# Replacements in an antibody Fv against a bacterial RidA family protein

Target, a bacterial RidA family protein: MEKQSVKAVSTKEAPAAIGPYSQGVVAGDFLFISGQLALDPKSGEFIDGDITAMTRQVIRNVKAIAQSAGGDLDKVVKTTLYLADMGDFGAVNEVYAQYFKGVLPARAVVQAAALPKGGRIEMEAIVKLT

Starting Fv, numbered sequentially along each chain: VH: EVQLVQSGAEVKKPGESLKISCKGSGYTFAYYWIGWVRQMPGKGLEWMGIIYPNIGLTRYSPSFQGQVTISADKSITTAYLQWSSLKASDTAMYYCARSHDGYGRRGIDLWGQGTLVTVSS VL: DIVMTQTPLSSPVTLGQPASISCRSSQSLLYRDGNNLLSWLQQRPGQPPRLLIYEASNRASGVPDRFSGSGAGTDFTLKISRVEAEDVGVYYCMQSLKLPYTFGGGTKVEIK

Predicted structure:
Amino acid sequence: MEKQSVKAVSTKEAPAAIGPYSQGVVAGDFLFISGQLALDPKSGEFIDGDITAMTRQVIRNVKAIAQSAGGDLDKVVKTTLYLADMGDFGAVNEVYAQYFKGVLPARAVVQAAALPKGGRIEMEAIVKLT
Amino acid sequence: EVQLVQSGAEVKKPGESLKISCKGSGYTFAYYWIGWVRQMPGKGLEWMGIIYPNIGLTRYSPSFQGQVTISADKSITTAYLQWSSLKASDTAMYYCARSHDGYGRRGIDLWGQGTLVTVSS
Amino acid sequence: DIVMTQTPLSSPVTLGQPASISCRSSQSLLYRDGNNLLSWLQQRPGQPPRLLIYEASNRASGVPDRFSGSGAGTDFTLKISRVEAEDVGVYYCMQSLKLPYTFGGGTKVEIK
């Protein structure tokens, strides 16, 4: 068993962790990315815009964390989307399709009663690094 | 200019330690994987292991696990290969090489000039 | 480990004539994105390896178009359409689908 089996990941190119969690954790060949909200990486505030803009920001935050650990979106194997309103799914899915191509990640989409900070969309992801 | 520059040739005795270096320049060093490759005299190429410098994530070939240490210091854009106790059979040319991801997609597109390590009593 | 088998071991070629090098892998090198993770490297005498072909068929930057790669799955070929004096050296295939990365045994190309 390797001594370095778990490693926290942190990057300034994604919103800072503001609680008892890591932006991502590497365990074995996999990176587990914390649920990302549509926050600006620099300010930590929600971006201005509609659900389409929010979805792009969420995916960019996931991408930044993946890249900091040696992956990218094309190495994502699982996503989970949490929506405040399932009525947004069509618009979210159109943006999602622009970023995930080829052999697509396994995916779940669920409507949540509430999201952190009053968010409208949250995405978590699992990346196969090696 | 994008390049990997390795430390100079080494002549060592069995049992001595050694740390050789690979300095990257002209690109964002921390965000590319660096691998190490051994070439024994008159022989082919052997993959030793790989590191992602940004977080220090390493993976070794089973043949080299426990035999060497791969490390990096991103603040000085340098990767390292280290032995705690050299053997005569460690005599070889050692290359560092850059790749874009852990699967080696887009190939191993940048190679260092090599470091000759000679271990003899 | 994925075993890579290269043939021939030596390829003496008349200047200006074609050369063809075969590489077989013990497992398919097809990655989930549809690319075969097979590279060809050139090592000229006294020099480090140089990337020629990646993902079976894509020429690396600065590689002349007389070099071409083909194949899929477990069978791959490097062709040099007209061998020049500067092409003398050892050619290696390498798989990067699974760690550890593994190389073929090499093919020495020389002018006869």
């Amino acid at each position: 068993m390797e001594k370095q089996s778990v490693k926290a990941v942190s990057t300034k190119e994604a919103p800072a962790a503001i609680g008892p969690y890591s932006q991502g954790v590497v365990a074995g060949d996999f990176l587990f990315i914390s649920g990302q909200l549509a926050l600006d990486p620099k300010s930590g505030e929600f971006i201005d815009g509609d659900i389409t803009a929010m979805t792009r920001q969420v995916i960019r935050n996931v991408k930044a964390i993946a890249q900091s650990a040696g992956g990218d979106l094309d190495k994502v194997v699982k996503t989970t989307l949490y929506l405040a309103d399932m009525g947004d799914f069509g618009a979210v899915n159109e943006v999602y399709a622009q970023y995930f191509k080829g052999v697509l990640p396994a995916r779940a989409v669920v409507q949540a009663a509430a999201l952190p900070k009053g968010g409208r969309i949250e995405m978590e992801a699992i990346v196969k690094l090696t | 200019e994008v390049q990997l520059v390795q430390s100079g040739a080494e002549v060592k005795k069995p049992g001595e330690s050694l740390k050789i270096s690979c300095k990257g320049s002209g690109y964002t060093f921390a965000y590319y994987w660096i691998g190490w490759v051994r070439q024994m005299p008159g022989k082919g190429l052997e993959w030793m292991g790989i590191i992602y410098p940004n977080i220090g994530l390493t993976r070794y070939s089973p043949s080299f696990q426990g035999q060497v240490t791969i490390s990096a210091d991103k603040s000085i854009t340098t990767a390292y290969l280290q032995w705690s106790s050299l053997k005569a059979s460690d005599t070889a040319m050692y290359y560092c090489a850059r790749s874009h991801d852990g699967y080696g997609r887009r190939g191993i597109d940048l190679w260092g000039q090599g470091t000759l390590v000679t271990v003899s009593s | 480990d994925i075993v890579m088998t290269q043939t021939p071991l030596s390829s003496p070629v008349t200047l200006g004539q074609p050369a063809s090098i075969s590489c077989r892998s013990s497992q398919s090198l097809l990655y989930r994105d549809g690319n075969n993770l097979l590279s060809w490297l050139q090592q000229r005498p006294g020099q480090p390896p140089r990337l020629l072909i990646y993902e079976a068929s894509n020429r690396a930057s600065g590689v002349p178009d007389r070099f071409s790669g083909s194949g899929a799955g477990t069978d791959f070929t490097l062709k040099i359409s007209r061998v020049e004096a500067e092409d003398v050296g050892v050619y290696y295939c390498m798989q990067s689908l699974k760690l550890p990365y593994t190389f073929g045994g090499g093919t020495k190309v020389e002018i006869k």

All structures and binding effects here were computed rather than measured, so they may be mistaken.

## Heavy-chain W33→H

Heavy-chain W33→H in CDR-H1 made the modelled interaction far weaker. The tryptophan had rested against target G70 and T130 and hydrogen-bonded to the G70 backbone. Histidine may have been too small to do both jobs, but this mutant could not be placed reliably enough to tell.

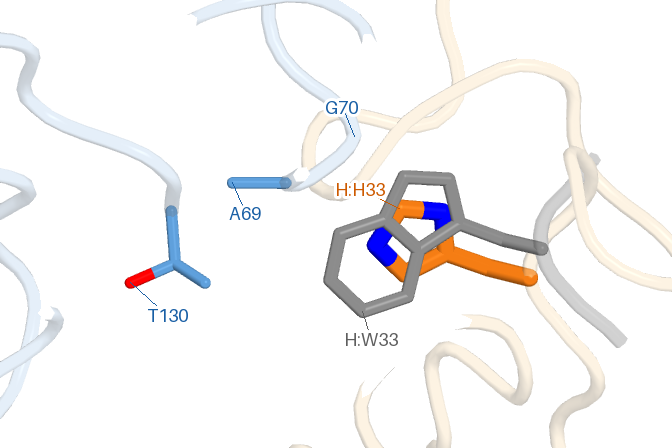
Heavy-chain W33→H, with the old side chain gray, the new one orange, and target A69, G70 and T130 blue. Throughout, dashed lines are the polar contacts of just the one model drawn; the discussion ignores those that don't recur across predictions.

## Heavy-chain D101→H

With heavy-chain D101→H in CDR-H3, the modelled interaction grew stronger. Aspartate had lain against target K75, whereas histidine hydrogen-bonded to target Q67 and packed against Q67, G70 and D72. A polar ring plausibly suited this partly acidic patch.

Elsewhere, heavy-chain L57 met target L129, and light-chain Y31 and R32 gained hydrogen bonds to the backbones of target D74 and V103, respectively. Heavy-chain Y103 lost its bond to target K128. This mutant became the template.

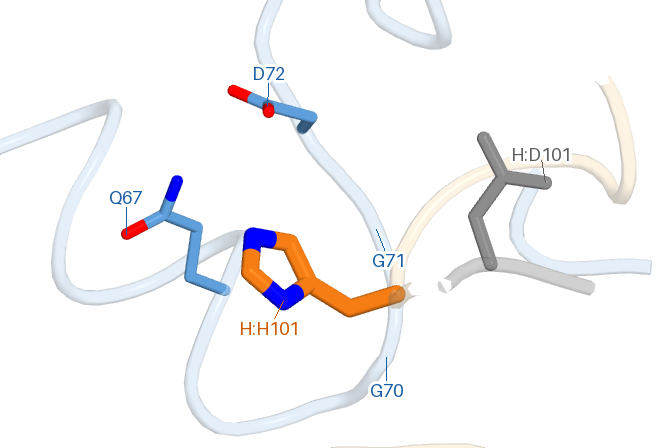
Heavy-chain D101→H near target Q67, G70, G71 and D72, with the old binder overlaid on the new pose.

## Heavy-chain R59→S

The modelled interaction weakened with heavy-chain R59→S in CDR-H2, so arginine stayed. It had formed a salt bridge with target D29 and hydrogen bonds to target T130 and the G28 backbone. Serine, short and uncharged, held no lasting contact, which probably explains the loss.

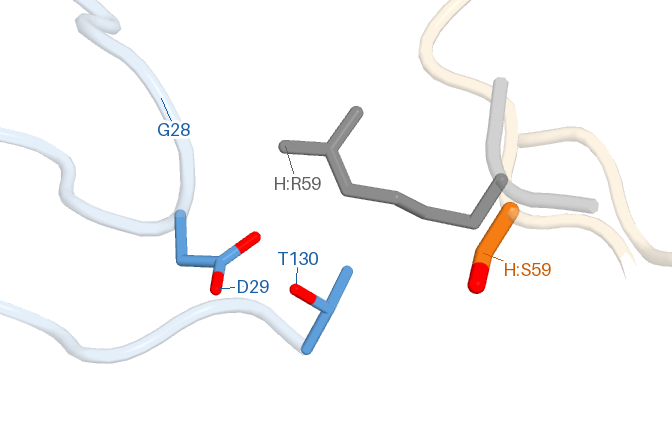
Heavy-chain R59→S beside target G28, D29 and T130.

## Heavy-chain I55→A

Heavy-chain I55→A, also in CDR-H2, gave a much weaker modelled interaction. Isoleucine had packed against target V9 and A69 while its backbone hydrogen-bonded to target K7. The mutant had no dependable pose, but a methyl group would likely leave that small hydrophobic patch underfilled.

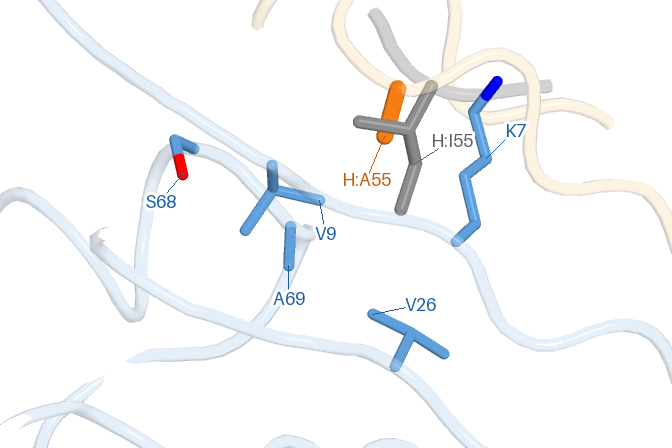
Heavy-chain I55→A among target K7, V9, V26, S68 and A69.

## Light-chain L99→Y

In CDR-L3, light-chain L99→Y weakened the modelled interaction. Leucine had leaned on target T130, whereas tyrosine found no consistent partner, and heavy-chain Y103 also came away from target K75. The larger, stiffer side chain may have fitted poorly and disturbed CDR-H3.

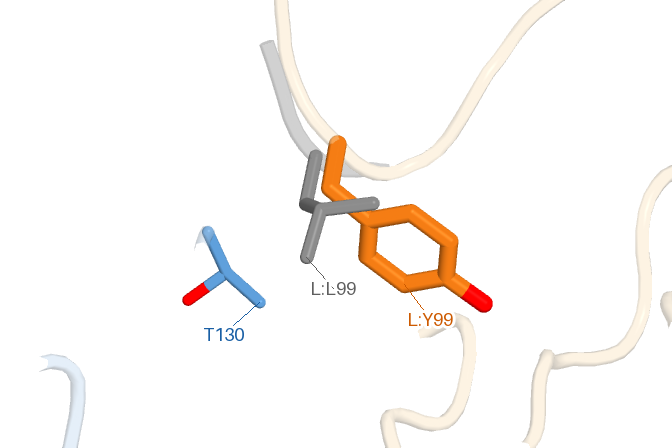
Light-chain L99→Y next to target T130.

## Heavy-chain I55→P

The modelled interaction was far weaker after heavy-chain I55→P, and no trustworthy pose emerged. Proline restricts the backbone and has no amide hydrogen. It could therefore have upset both the backbone bond to target K7 and the packing against target V9 and A69.

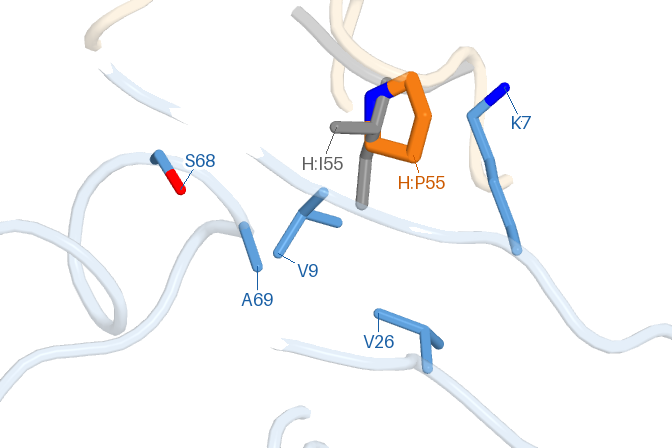
Heavy-chain I55→P overlaid on the template's pose, near target K7, V9 and A69.

## Heavy-chain L57→N

Heavy-chain L57→N in CDR-H2 left the modelled interaction weaker than the template's. Leucine had made a hydrophobic contact with target L129, while asparagine only grazed target A69 and L129. The two side chains are similar in size, so polarity was the likelier problem.

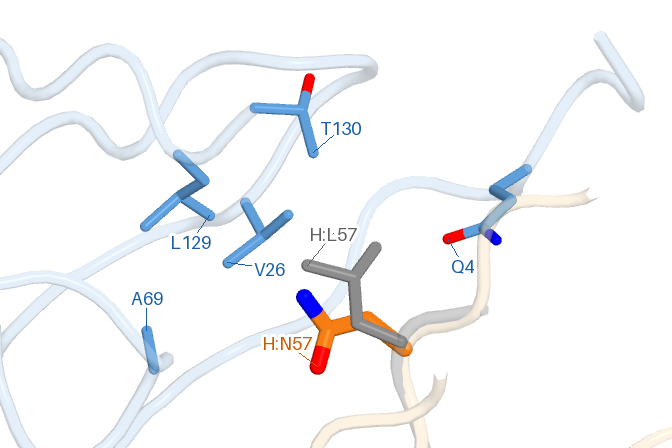
Heavy-chain L57→N with target V26, A69, L129 and T130.

## Heavy-chain N54→Q

Lengthening a CDR-H2 amide through heavy-chain N54→Q weakened the modelled interaction. Asparagine had hydrogen-bonded to the backbone of target S68. Glutamine merely rested against that residue, and heavy-chain L57 lost its packing with target L129. The extra methylene presumably moved the amide out of bonding position.

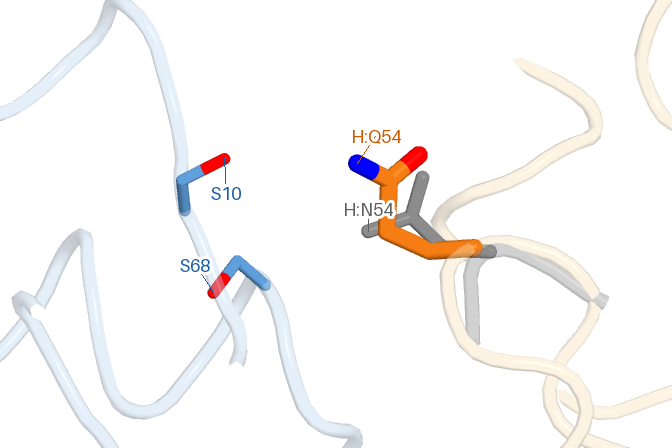
Heavy-chain N54→Q near target S10 and S68.

## Heavy-chain L57→R

The heavy-chain L57→R mutant showed a far weaker modelled interaction, and its placement was too uncertain to read contacts from. Leucine's partner, target L129, has no side-chain chemistry to compensate a charge. Together with the asparagine result, this suggested a preference for a nonpolar residue here.

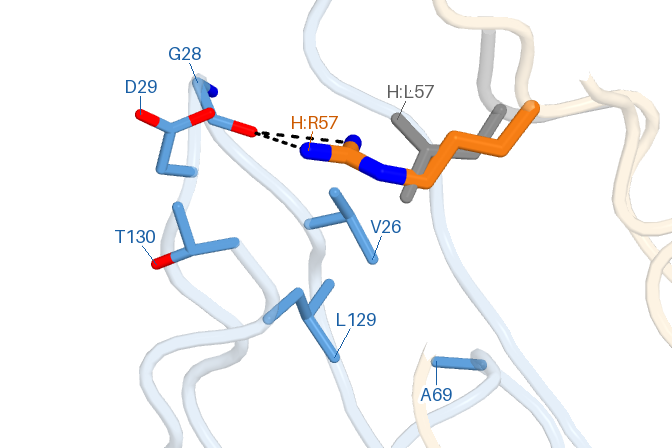
Heavy-chain L57→R with target V26, D29, A69 and L129.

## Heavy-chain I55→L

Heavy-chain I55→L sharply weakened the modelled interaction and left the pose unresolved. Leucine matches isoleucine in size and is similarly hydrophobic, but branches farther from the backbone. Since alanine and proline also fared badly, the fit against target V9 and A69 seemed to depend on isoleucine's particular shape.

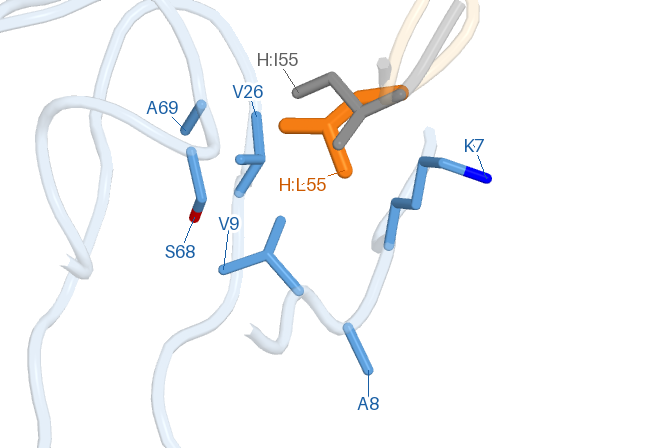
Heavy-chain I55→L superimposed on the template's pose, beside target K7, V9, V26 and A69.

## Light-chain D33→N

Light-chain D33→N in CDR-L1 strengthened the modelled interaction. Aspartate had sat close to another negative charge, target D74. Asparagine only brushed target D74, G102 and V103, so relief of repulsion was the likely benefit.

Heavy-chain H101 also gained packing with target G71 and a backbone hydrogen bond to target K75, while the heavy-chain Y103 backbone bonded to target D74. Heavy-chain R59 lost its hydrogen bond to target T130, and heavy-chain R105 its salt bridge with target D74. The replacement joined heavy-chain H101 in the template.

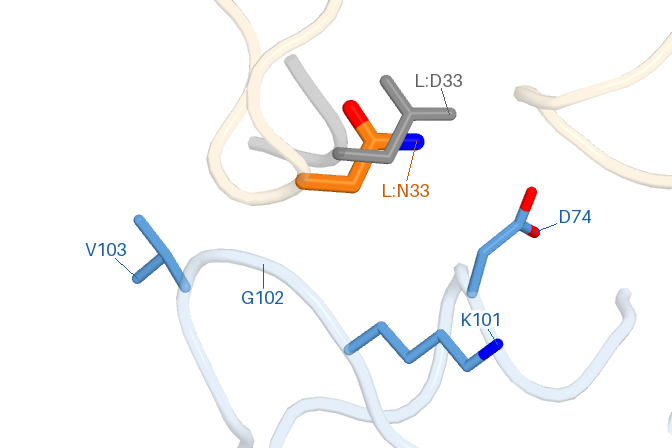
Light-chain D33→N facing target D74, K101, G102 and V103.

## Light-chain N33→W

The modelled interaction became stronger again with light-chain N33→W. Where asparagine had hardly reached the surface, tryptophan packed against target D74 and K101 and hydrogen-bonded to the K101 backbone. Its greater reach may have helped, although heavy-chain G104 lost a backbone hydrogen bond to target D74. Tryptophan was carried forward in the template.

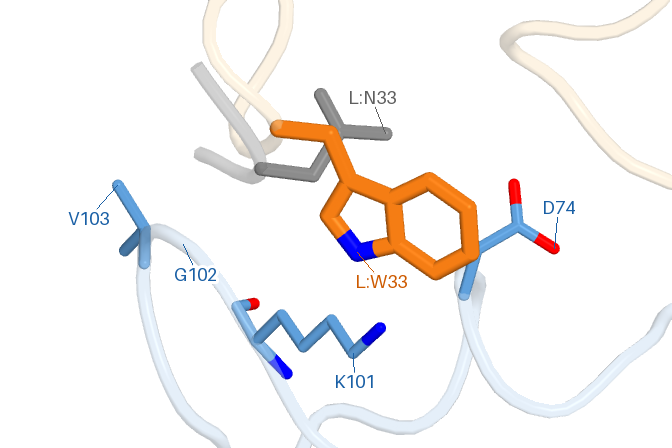
Light-chain N33→W beside target D74, K101, G102 and V103.

## Heavy-chain Y52→F

Heavy-chain Y52→F in CDR-H2 left the modelled interaction essentially unchanged. Removing the hydroxyl cost the hydrogen bond to the target Q67 backbone, and heavy-chain H101 lost its own bond to that residue. The ring still covered target A69 and G70 and now touched S68, suggesting that packing mattered more than the hydroxyl. The template kept tyrosine.

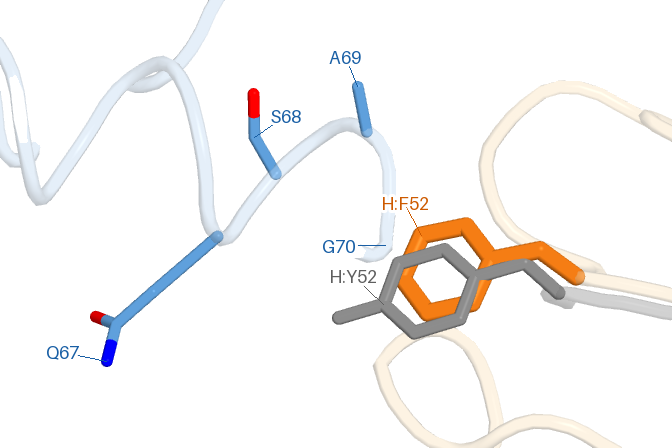
Heavy-chain Y52→F alongside target Q67, S68, A69 and G70.

## Light-chain L37→A

A weaker modelled interaction followed light-chain L37→A in CDR-L1. Neither residue consistently touched the target, so direct contacts did not explain it. However, light-chain Y31 and R32 lost their respective hydrogen bonds to the backbones of target D74 and V103, hinting that leucine supported the loop's shape.

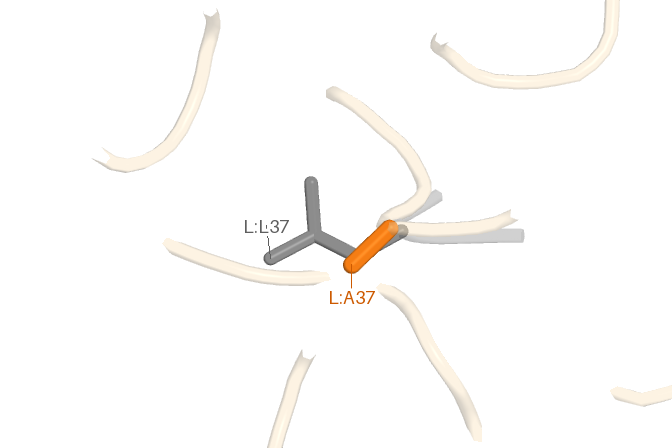
Light-chain L37→A, with no target residue near enough to be drawn.

## Heavy-chain Y31→D

Heavy-chain Y31→D in CDR-H1 made the modelled interaction weaker. Tyrosine had lain across target Q67 and S68, whereas aspartate made no persistent contact. Heavy-chain I55 gained packing with target K7, but heavy-chain W33 parted from target T130, and heavy-chain H101 lost its bond to target Q67 and its packing with D72. Removing the ring apparently loosened neighbouring contacts too.

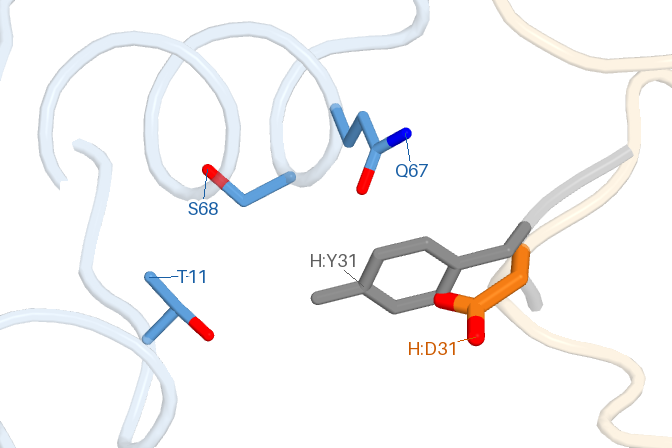
Heavy-chain Y31→D near target T11, Q67 and S68.

## Light-chain W33→Q

The modelled interaction held about level with light-chain W33→Q, and the template retained tryptophan. Glutamine gave up the contacts with target D74 and K101 and only skimmed G102 and V103. Light-chain R32 traded its backbone bond with target V103 for packing against G102. The indole's contacts thus seemed dispensable, and an uncharged side chain longer than asparagine may have been enough.

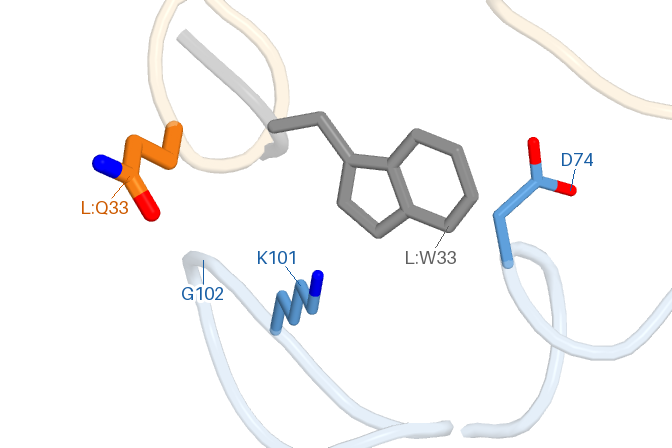
Light-chain W33→Q with target D74, K101 and G102.

## The final design and what this target wants

The best design carried heavy-chain D101→H and light-chain D33→W, the latter reached by way of asparagine. Its modelled interaction was far stronger than the starting Fv's, and its interface was predicted with moderate confidence.

Final sequence: VH: EVQLVQSGAEVKKPGESLKISCKGSGYTFAYYWIGWVRQMPGKGLEWMGIIYPNIGLTRYSPSFQGQVTISADKSITTAYLQWSSLKASDTAMYYCARSHHGYGRRGIDLWGQGTLVTVSS VL: DIVMTQTPLSSPVTLGQPASISCRSSQSLLYRWGNNLLSWLQQRPGQPPRLLIYEASNRASGVPDRFSGSGAGTDFTLKISRVEAEDVGVYYCMQSLKLPYTFGGGTKVEIK

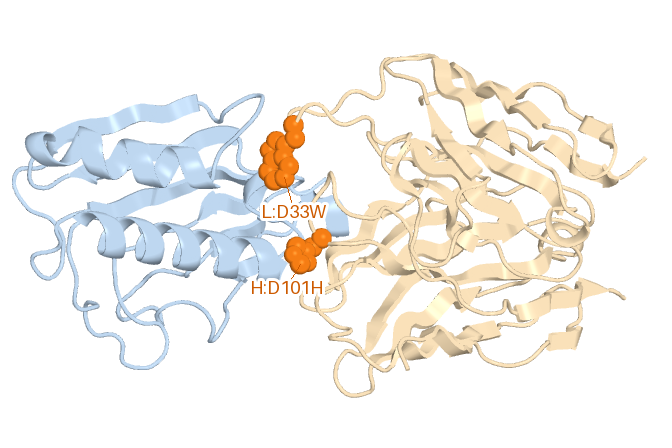
The whole final complex, with the target pale blue, the binder pale orange and the side chains that differ from the start as orange spheres.

The predictions favored aromatic cover over target Q67 to G70, supplied by heavy-chain Y31, W33, H101 and either tyrosine or phenylalanine at heavy-chain position 52. In CDR-H2, they favored heavy-chain I55 for its shape against target V9 and A69, and nonpolar heavy-chain L57 against target L129. The preferred polar partners were the short amide of heavy-chain N54 at the target S68 backbone and the long, positive heavy-chain R59 at target D29.

On the light chain, they favored an uncharged residue at position 33, with tryptophan and glutamine about equal. Leucine was preferred at light-chain position 99, against target T130, and at light-chain position 37, where it probably helped light-chain Y31 and R32 reach the target backbone.

The predictions argued against acidic residues at light-chain position 33 or heavy-chain positions 31 and 101, and against polar ones at heavy-chain position 57. The largest predicted losses came from heavy-chain W33→H, heavy-chain L57→R and every replacement tried for heavy-chain I55, even leucine.